# Side-chain substitutions in a minibinder against an Ltp-like domain

The surface this binder covers is a patch of short helices and adjoining loops, where tyrosines, a methionine and an isoleucine lie among glutamines, serines and glycines. It belongs to the target, a putative host cell surface-exposed lipoprotein Ltp-like HTH region domain-containing protein from Pseudomonadota, of which the sequence below may be a single domain. The structures and outcomes described here all come from computation, and no affinity has been measured.

Target sequence: MKIERTIRGSLIVATLLVASCGVESSASSGPREPAVSSEQVAAVDEEPRLTGPQRNAVRSARQYLSMTGFSRDGLIQQLSSSAGDGYEIADATAAVDSLDVDWNENAAKSAEQYLSISGFSCNGLVEQLSSSAGDNYTESQARYGAQKAGACS

Starting binder, an 89-residue minibinder: MSPREFVKELVRELREEGYDLELVELIAGKYILLAKSEEELERISRAVEEKIEELKEREESDVEFSVHSGANAEKYMIFILARNEPESE

Predicted complex (target, then binder):
Amino acid sequence: MKIERTIRGSLIVATLLVASCGVESSASSGPREPAVSSEQVAAVDEEPRLTGPQRNAVRSARQYLSMTGFSRDGLIQQLSSSAGDGYEIADATAAVDSLDVDWNENAAKSAEQYLSISGFSCNGLVEQLSSSAGDNYTESQARYGAQKAGACS
Amino acid sequence: MSPREFVKELVRELREEGYDLELVELIAGKYILLAKSEEELERISRAVEEKIEELKEREESDVEFSVHSGANAEKYMIFILARNEPESE
Repeated sequence: MKIERTIRGSLIVATLLVASCGVESSASSGPREPAVSSEQVAAVDEEPRLTGPQRNAVRSARQYLSMTGFSRDGLIQQLSSSAGDGYEIADATAAVDSLDVDWNENAAKSAEQYLSISGFSCNGLVEQLSSSAGDNYTESQARYGAQKAGACS
Repeated sequence: MSPREFVKELVRELREEGYDLELVELIAGKYILLAKSEEELERISRAVEEKIEELKEREESDVEFSVHSGANAEKYMIFILARNEPESE
């Protein structure tokens, strides 16, 4: 049993660094700068015009993406499946499209996961990633991921 | 026994043995078991691998299982890929 786990390396940092207030992200904001939007406390913190259910779907989508890679259509399917979260398809779609996700990088993450637990030929991995019964990446995303993970030289 | 039925039985038996875990069912034959702590993750990971072997033999199942454990800032996860053998058997 090879446990190359990171269980020992992932000793959850106690998160004592409470004060890591934004060390400035490269936020090249537009020239718009009107102090505050009055009484709409909703600040403009990147909140698109999403409904309540759509915002919930965004939170769910982020949780899934934090656990494993998903294609765009696969994540919509995950969110809208009756066996899954049961969001309306339109809400799941709006939520997923509001995220700025690199689907090629997701395909690479999925490909690496498959390779870490089983061997795949280049074509076999591309089929697994692009099949609608599988991960449902586009074919080009699947090829990108399989190449990036090393299954296709 | 289908891969989904197998995974549900696996979880049911682990819970009967006292393991505290949550099942997240994903598309593409993927499943995630969530543990409450790093210590539990290690215990559950070993129990999962042993139980899968036991169930495959008992049910004479040829479902392929691949298991990998990992953790990030707030989640302790066991990934399970369960799928049927490709046709060739």

The binder meets the target mainly through four strands. Each round makes one or two substitutions in the running best, initially the starting binder, and compares the result with it.

## I27→N

What happens when the binder's I27, in the first strand, becomes asparagine? The design ranks far worse and is set aside.

The isoleucine rests against the target's F70, G74, Q77 and Q78, and its backbone hydrogen-bonds to Q78. With asparagine, no reliable binding arrangement is predicted. A small polar amide is probably a poor replacement for a branched hydrocarbon beside an aromatic ring.

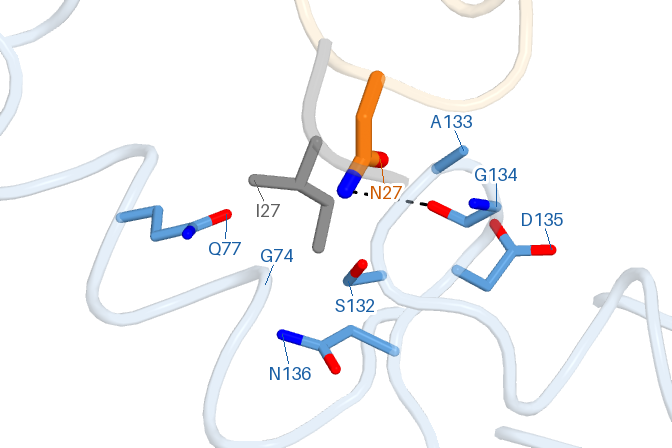
I27→N near the target's G74, Q77 and S132 to N136, with the old side chain gray, the new one orange and target residues blue. Here and below, any dashes link polar atoms that lie close in one sampled model; only those that persist from model to model count as bonds in the text.

## K30→L

How does leucine fare in place of the binder's K30, in the second strand? The ranking hardly moves, and the lysine stays.

K30 lies along the target's Y114 and forms a salt bridge with its D135. Leucine only grazes the target's T68 and I117, the binder shifts, and its L81 leaves I117. The salt bridge therefore seems dispensable, perhaps because charges near water gain little by pairing.

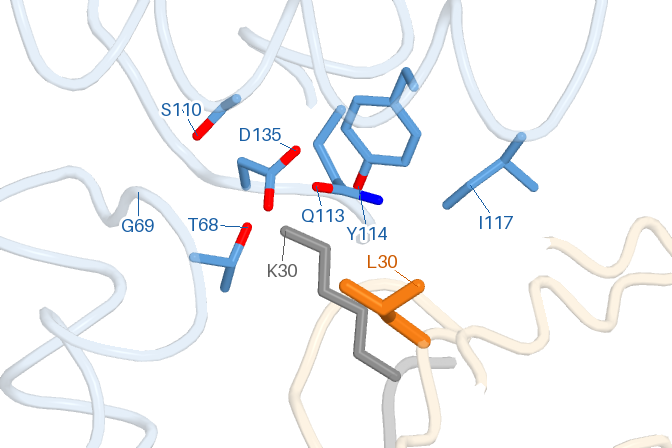
K30→L with the target's T68, Y114, I117 and D135 among the residues drawn.

## K30→Y and R83→Q

What if the binder's K30 becomes tyrosine while R83, in the fourth strand, becomes glutamine? Together they rank far worse, and neither is kept.

R83 touches the target's F120 and hydrogen-bonds to its Q128, while K30 engages Y114 and D135. The variant has no dependable predicted placement. Since leucine is tolerated at position 30, losing that charge alone is an unlikely cause. Tyrosine's bulk, the loss of arginine, or both could be responsible.

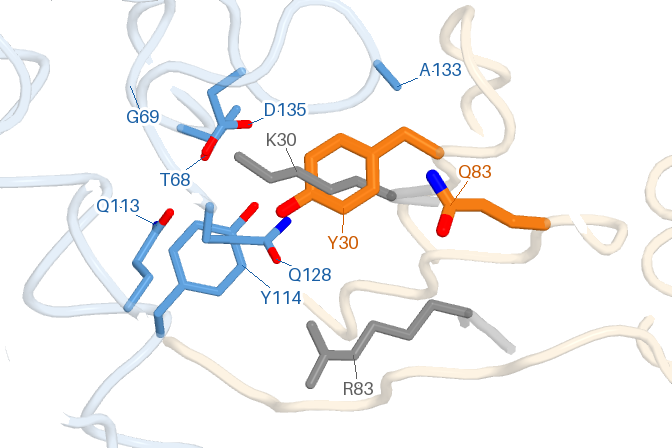
K30→Y and R83→Q with target residues including Y114, Q128 and D135.

## M77→K

What does lysine do at the binder's M77, in the fourth strand? It ranks worse, so methionine remains.

M77 sits against the target's M67, as do the binder's I32 and K75. Lysine is similarly long and flexible, but ends in a charge that is costly to shield from water. That may be why the model cannot place this variant with confidence.

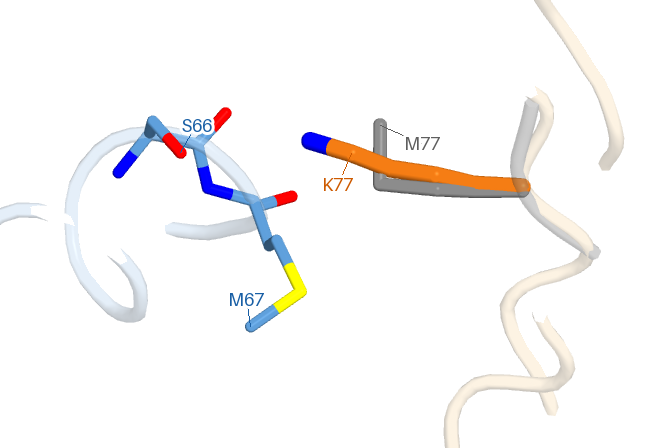
M77→K beside the target's S66 and M67, with the variant laid onto the earlier design's pose.

## L26→K

Where does the design stand with lysine at the binder's L26, in the first strand? It ranks worse and is dropped.

Leucine nestles against the target's Y64 and Q78. With lysine, the binder adopts a different pose, and residue 26 instead hydrogen-bonds to the backbone of the target's A133. That bond apparently does not make up for losing leucine's compact fit against the tyrosine.

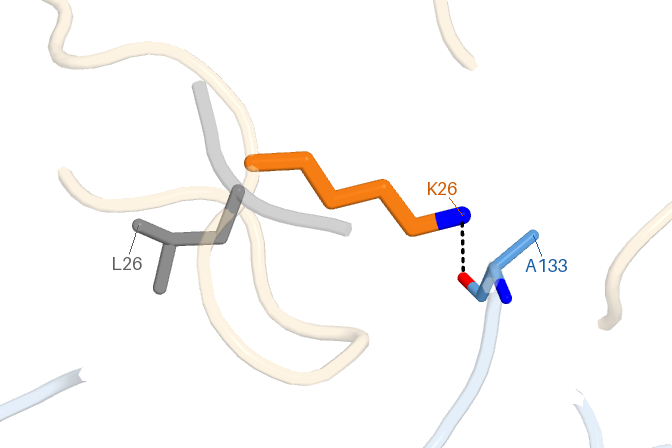
L26→K and the target's A133, with the old binder laid onto the new pose.

## F65→I

What comes of exchanging the binder's F65, in the third strand, for isoleucine? This design ranks better and becomes the running best.

Neither side chain makes lasting contact with the target, although the pose shifts, so the contacts do not explain the gain. Isoleucine branches close to the backbone and generally suits strands, and it may help indirectly through the binder's own fold.

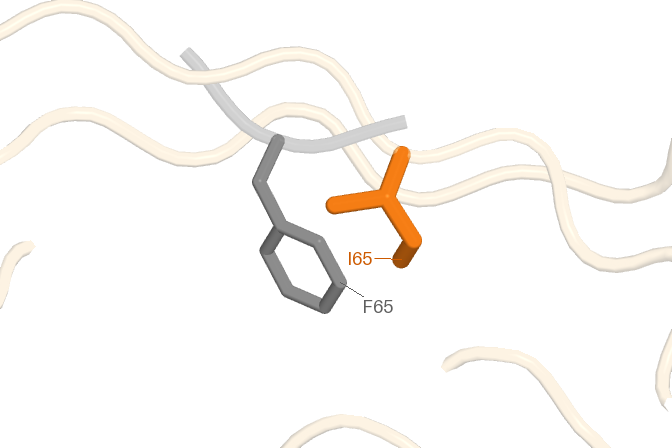
F65→I, with no target residue close enough to be drawn.

## V63→I

How does isoleucine compare with the binder's V63, in a loop? The two rank about the same, and valine is retained.

The binder moves somewhat, but neither residue holds a contact with the target. One extra carbon, with the same branched, nonpolar character, seems to matter little here.

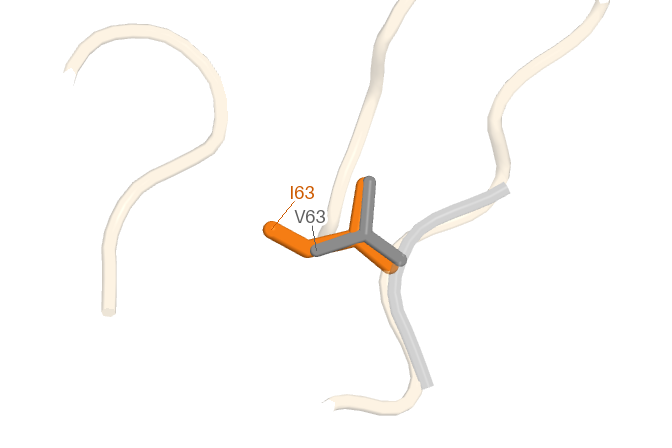
V63→I, shown without target residues because none is near enough.

## A73→F and F79→L

What follows when the binder's loop residue A73 becomes phenylalanine and F79, in the fourth strand, becomes leucine? The pair ranks far worse and is discarded.

Alanine has no regular target partner, whereas F73 reaches the target's Q63. F79 rests on the target's Q113, but leucine merely brushes it, along with M67 and T68. As the pose shifts, the binder's K30 and L81 both stop packing against Y114. New contacts do appear: the binder's K30 hydrogen-bonds to the backbone of G69, its E64 meets I117, and its N72 packs against the target's S66.

The weaker contact with Q113 and the uncovering of Y114 may outweigh these additions, though the cost cannot be assigned to either substitution alone.

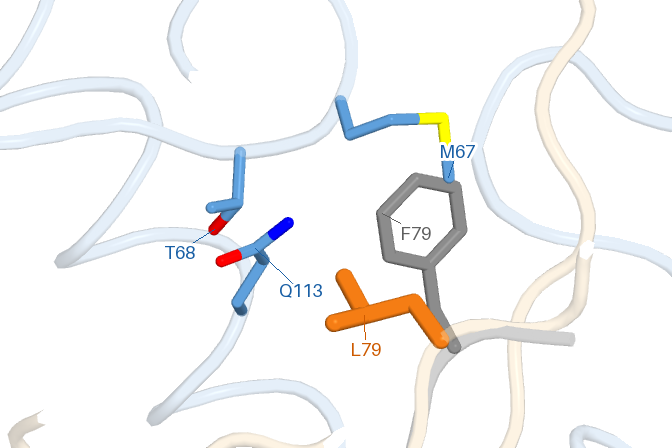
F79→L near the target's M67, T68 and Q113, with the old binder laid onto the new pose.

## V67→P

What is the effect of proline at the binder's V67, in the third strand? The ranking is essentially unchanged, and the substitution is not adopted.

Valine just skims the target's I117, and proline has no consistent contact. Proline often disrupts strands because it lacks a backbone NH, but this position appears to accommodate it.

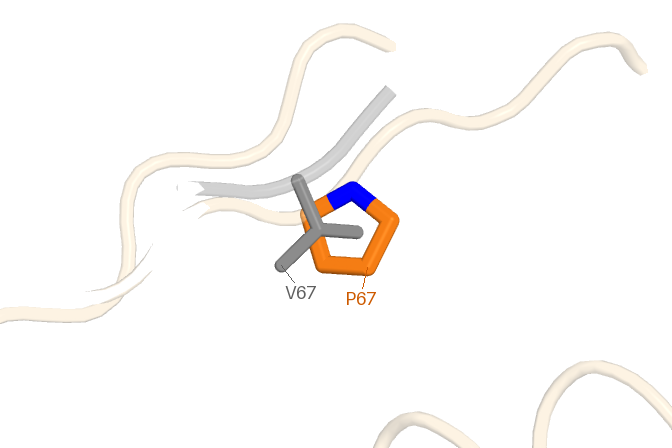
V67→P, with no target residue within drawing range.

## K75→F and P86→S

How does the binder do with phenylalanine at K75, in the fourth strand, and serine at the loop residue P86? It ranks better, and both substitutions enter the running best alongside F65→I.

Like the lysine, F75 lies against the target's M67, now offering an aromatic face of the kind methionine often favors. Position 86 has no persistent target contact before or after. The pose adjusts, and the binder's E74 gains a hydrogen bond to the target's S66. The ring is a plausible source of the gain, but no variant separates it from the serine.

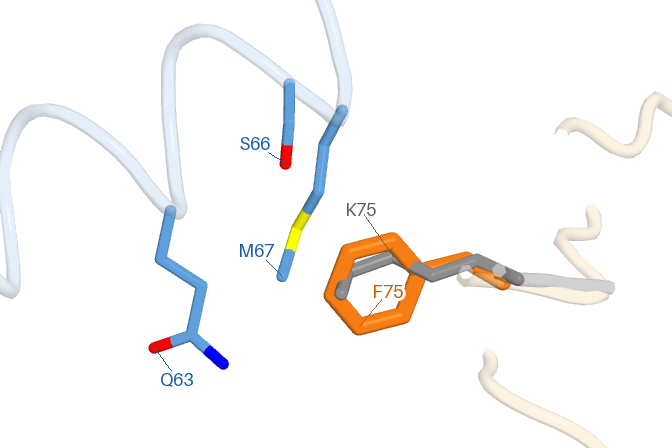
K75→F beside the target's Q63, S66 and M67.

## A28→D

What happens with aspartate at the binder's A28, in the loop between the first two strands? The design ranks far worse, and alanine stays.

Alanine fits against the target's G134, while aspartate makes only glancing contact with A133 and G134. The binder shifts, its I27 loses the target's F70, and its K30 and L81 no longer pack on Y114. A larger, negative side chain probably fits badly against this loop, which also carries the target's acidic D135.

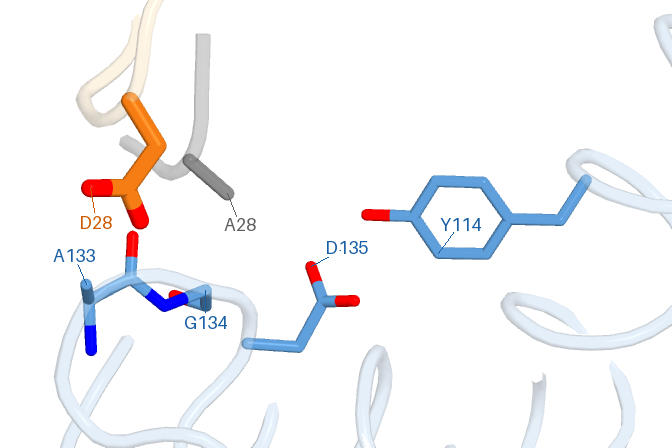
A28→D with the target's Y114, A133, G134 and D135.

## M77→Q

How does glutamine serve at the binder's M77? It ranks worse than methionine and is not carried forward.

Packing against the target's M67 gives way to a hydrogen bond with that residue's backbone. In the shifted pose, the binder's L81 picks up I117, but its N72 loses a hydrogen bond to the backbone of the target's S66. Charged lysine and neutral glutamine both fall short here, which suggests a preference for a nonpolar side chain.

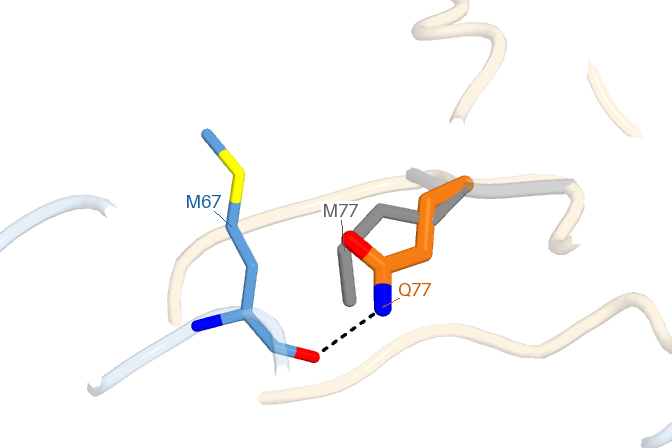
M77→Q and the target's M67, with the old binder laid onto the new pose.

## I27→T

What about threonine at the binder's I27? The result ranks far worse, leaving the running best as it is.

Threonine keeps the contacts with the target's Q77 and Q78, including the backbone hydrogen bond, but loses F70 and G74 as the pose shifts. It shares isoleucine's branching, yet like asparagine it is smaller and more polar. Both results point to a need for nonpolar bulk that reaches F70.

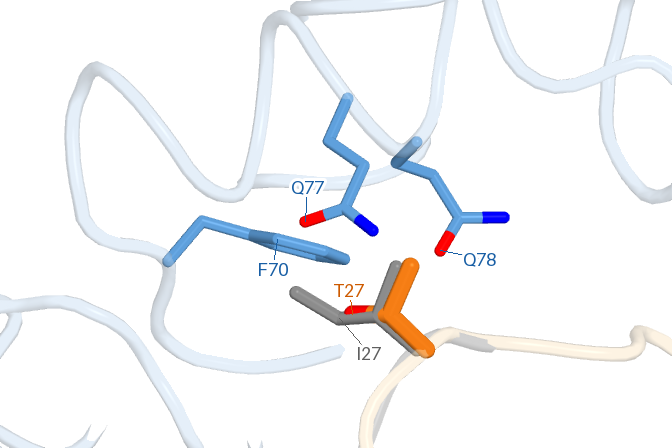
I27→T near the target's F70, Q77 and Q78, with the old binder laid onto the new pose.

## E74→D

What changes when the binder's loop residue E74 is shortened to aspartate? The design ranks about level with the running best, which keeps its glutamate.

The pose shifts and the hydrogen bond to the target's S66 disappears, with no stable contact replacing it. That bond evidently adds little to predicted binding, so it is unlikely to explain the gain from K75→F and P86→S.

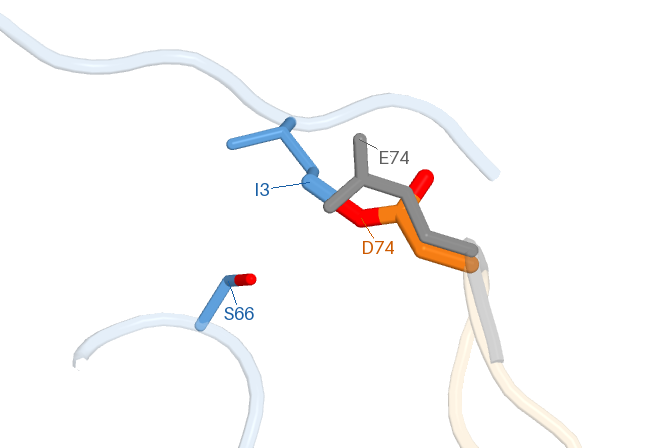
E74→D with the target's I3 and S66.

## L26→M

How does methionine compare with the binder's L26? It ranks worse, and leucine is kept.

In a shifted pose, methionine still touches the target's Y64 and Q78 and also reaches M67, T68 and F70. The wider contact does not explain the lower rank. Methionine and lysine are both longer and more flexible than leucine, so a compact, branched shape may matter as well as nonpolar character.

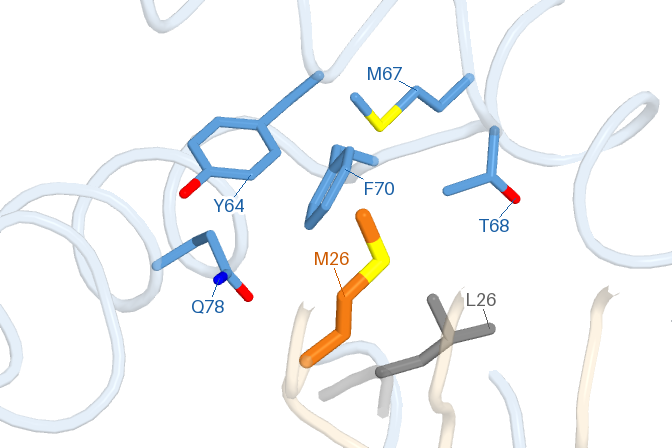
L26→M among the target's Y64, M67, T68, F70 and Q78, with the old binder laid onto the new pose.

## The resulting design

The best design overall carries F65→I, K75→F and P86→S. It ranks far better than the starting binder, and its interface is predicted with confidence.

Final sequence: MSPREFVKELVRELREEGYDLELVELIAGKYILLAKSEEELERISRAVEEKIEELKEREESDVEISVHSGANAEFYMIFILARNESESE

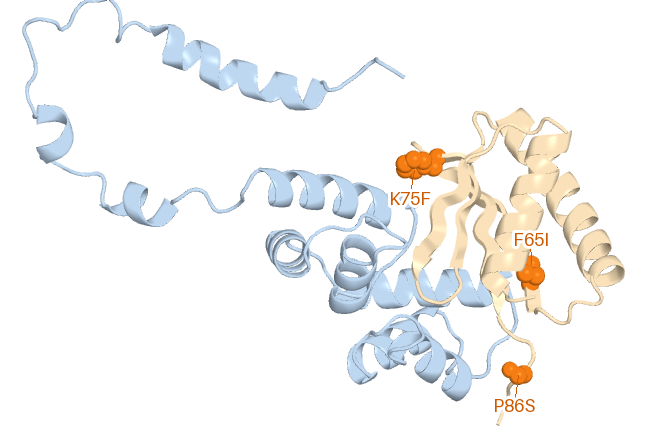
The whole final complex, with the target pale blue, the binder pale orange and the side chains that differ from the start as orange spheres.

## What this target wants from a binder

The predictions favor a close, nonpolar fit from the binder's residues 26 to 28: leucine against the target's Y64 and Q78, isoleucine reaching F70 and G74, and a small alanine against G134. The backbones of the binder's E25 and I27 also hydrogen-bond to Q78.

Around the target's M67, they favor nonpolar cover from the binder's I32, M77 and F75, though I32 is never varied and F75 arrives together with S86. The binder's F79 on the target's Q113, and its K30 and L81 on Y114, also look worth preserving, on less direct evidence. Away from the interface, isoleucine is preferred to phenylalanine at binder position 65.

The predictions disfavor smaller polar residues at binder position 27, long flexible ones at 26, aspartate at 28 and polar or charged ones at 77. The salt bridge from the binder's K30 and the hydrogen bond from its E74 appear optional, and added contacts are no guarantee of a better rank when they displace the existing fit.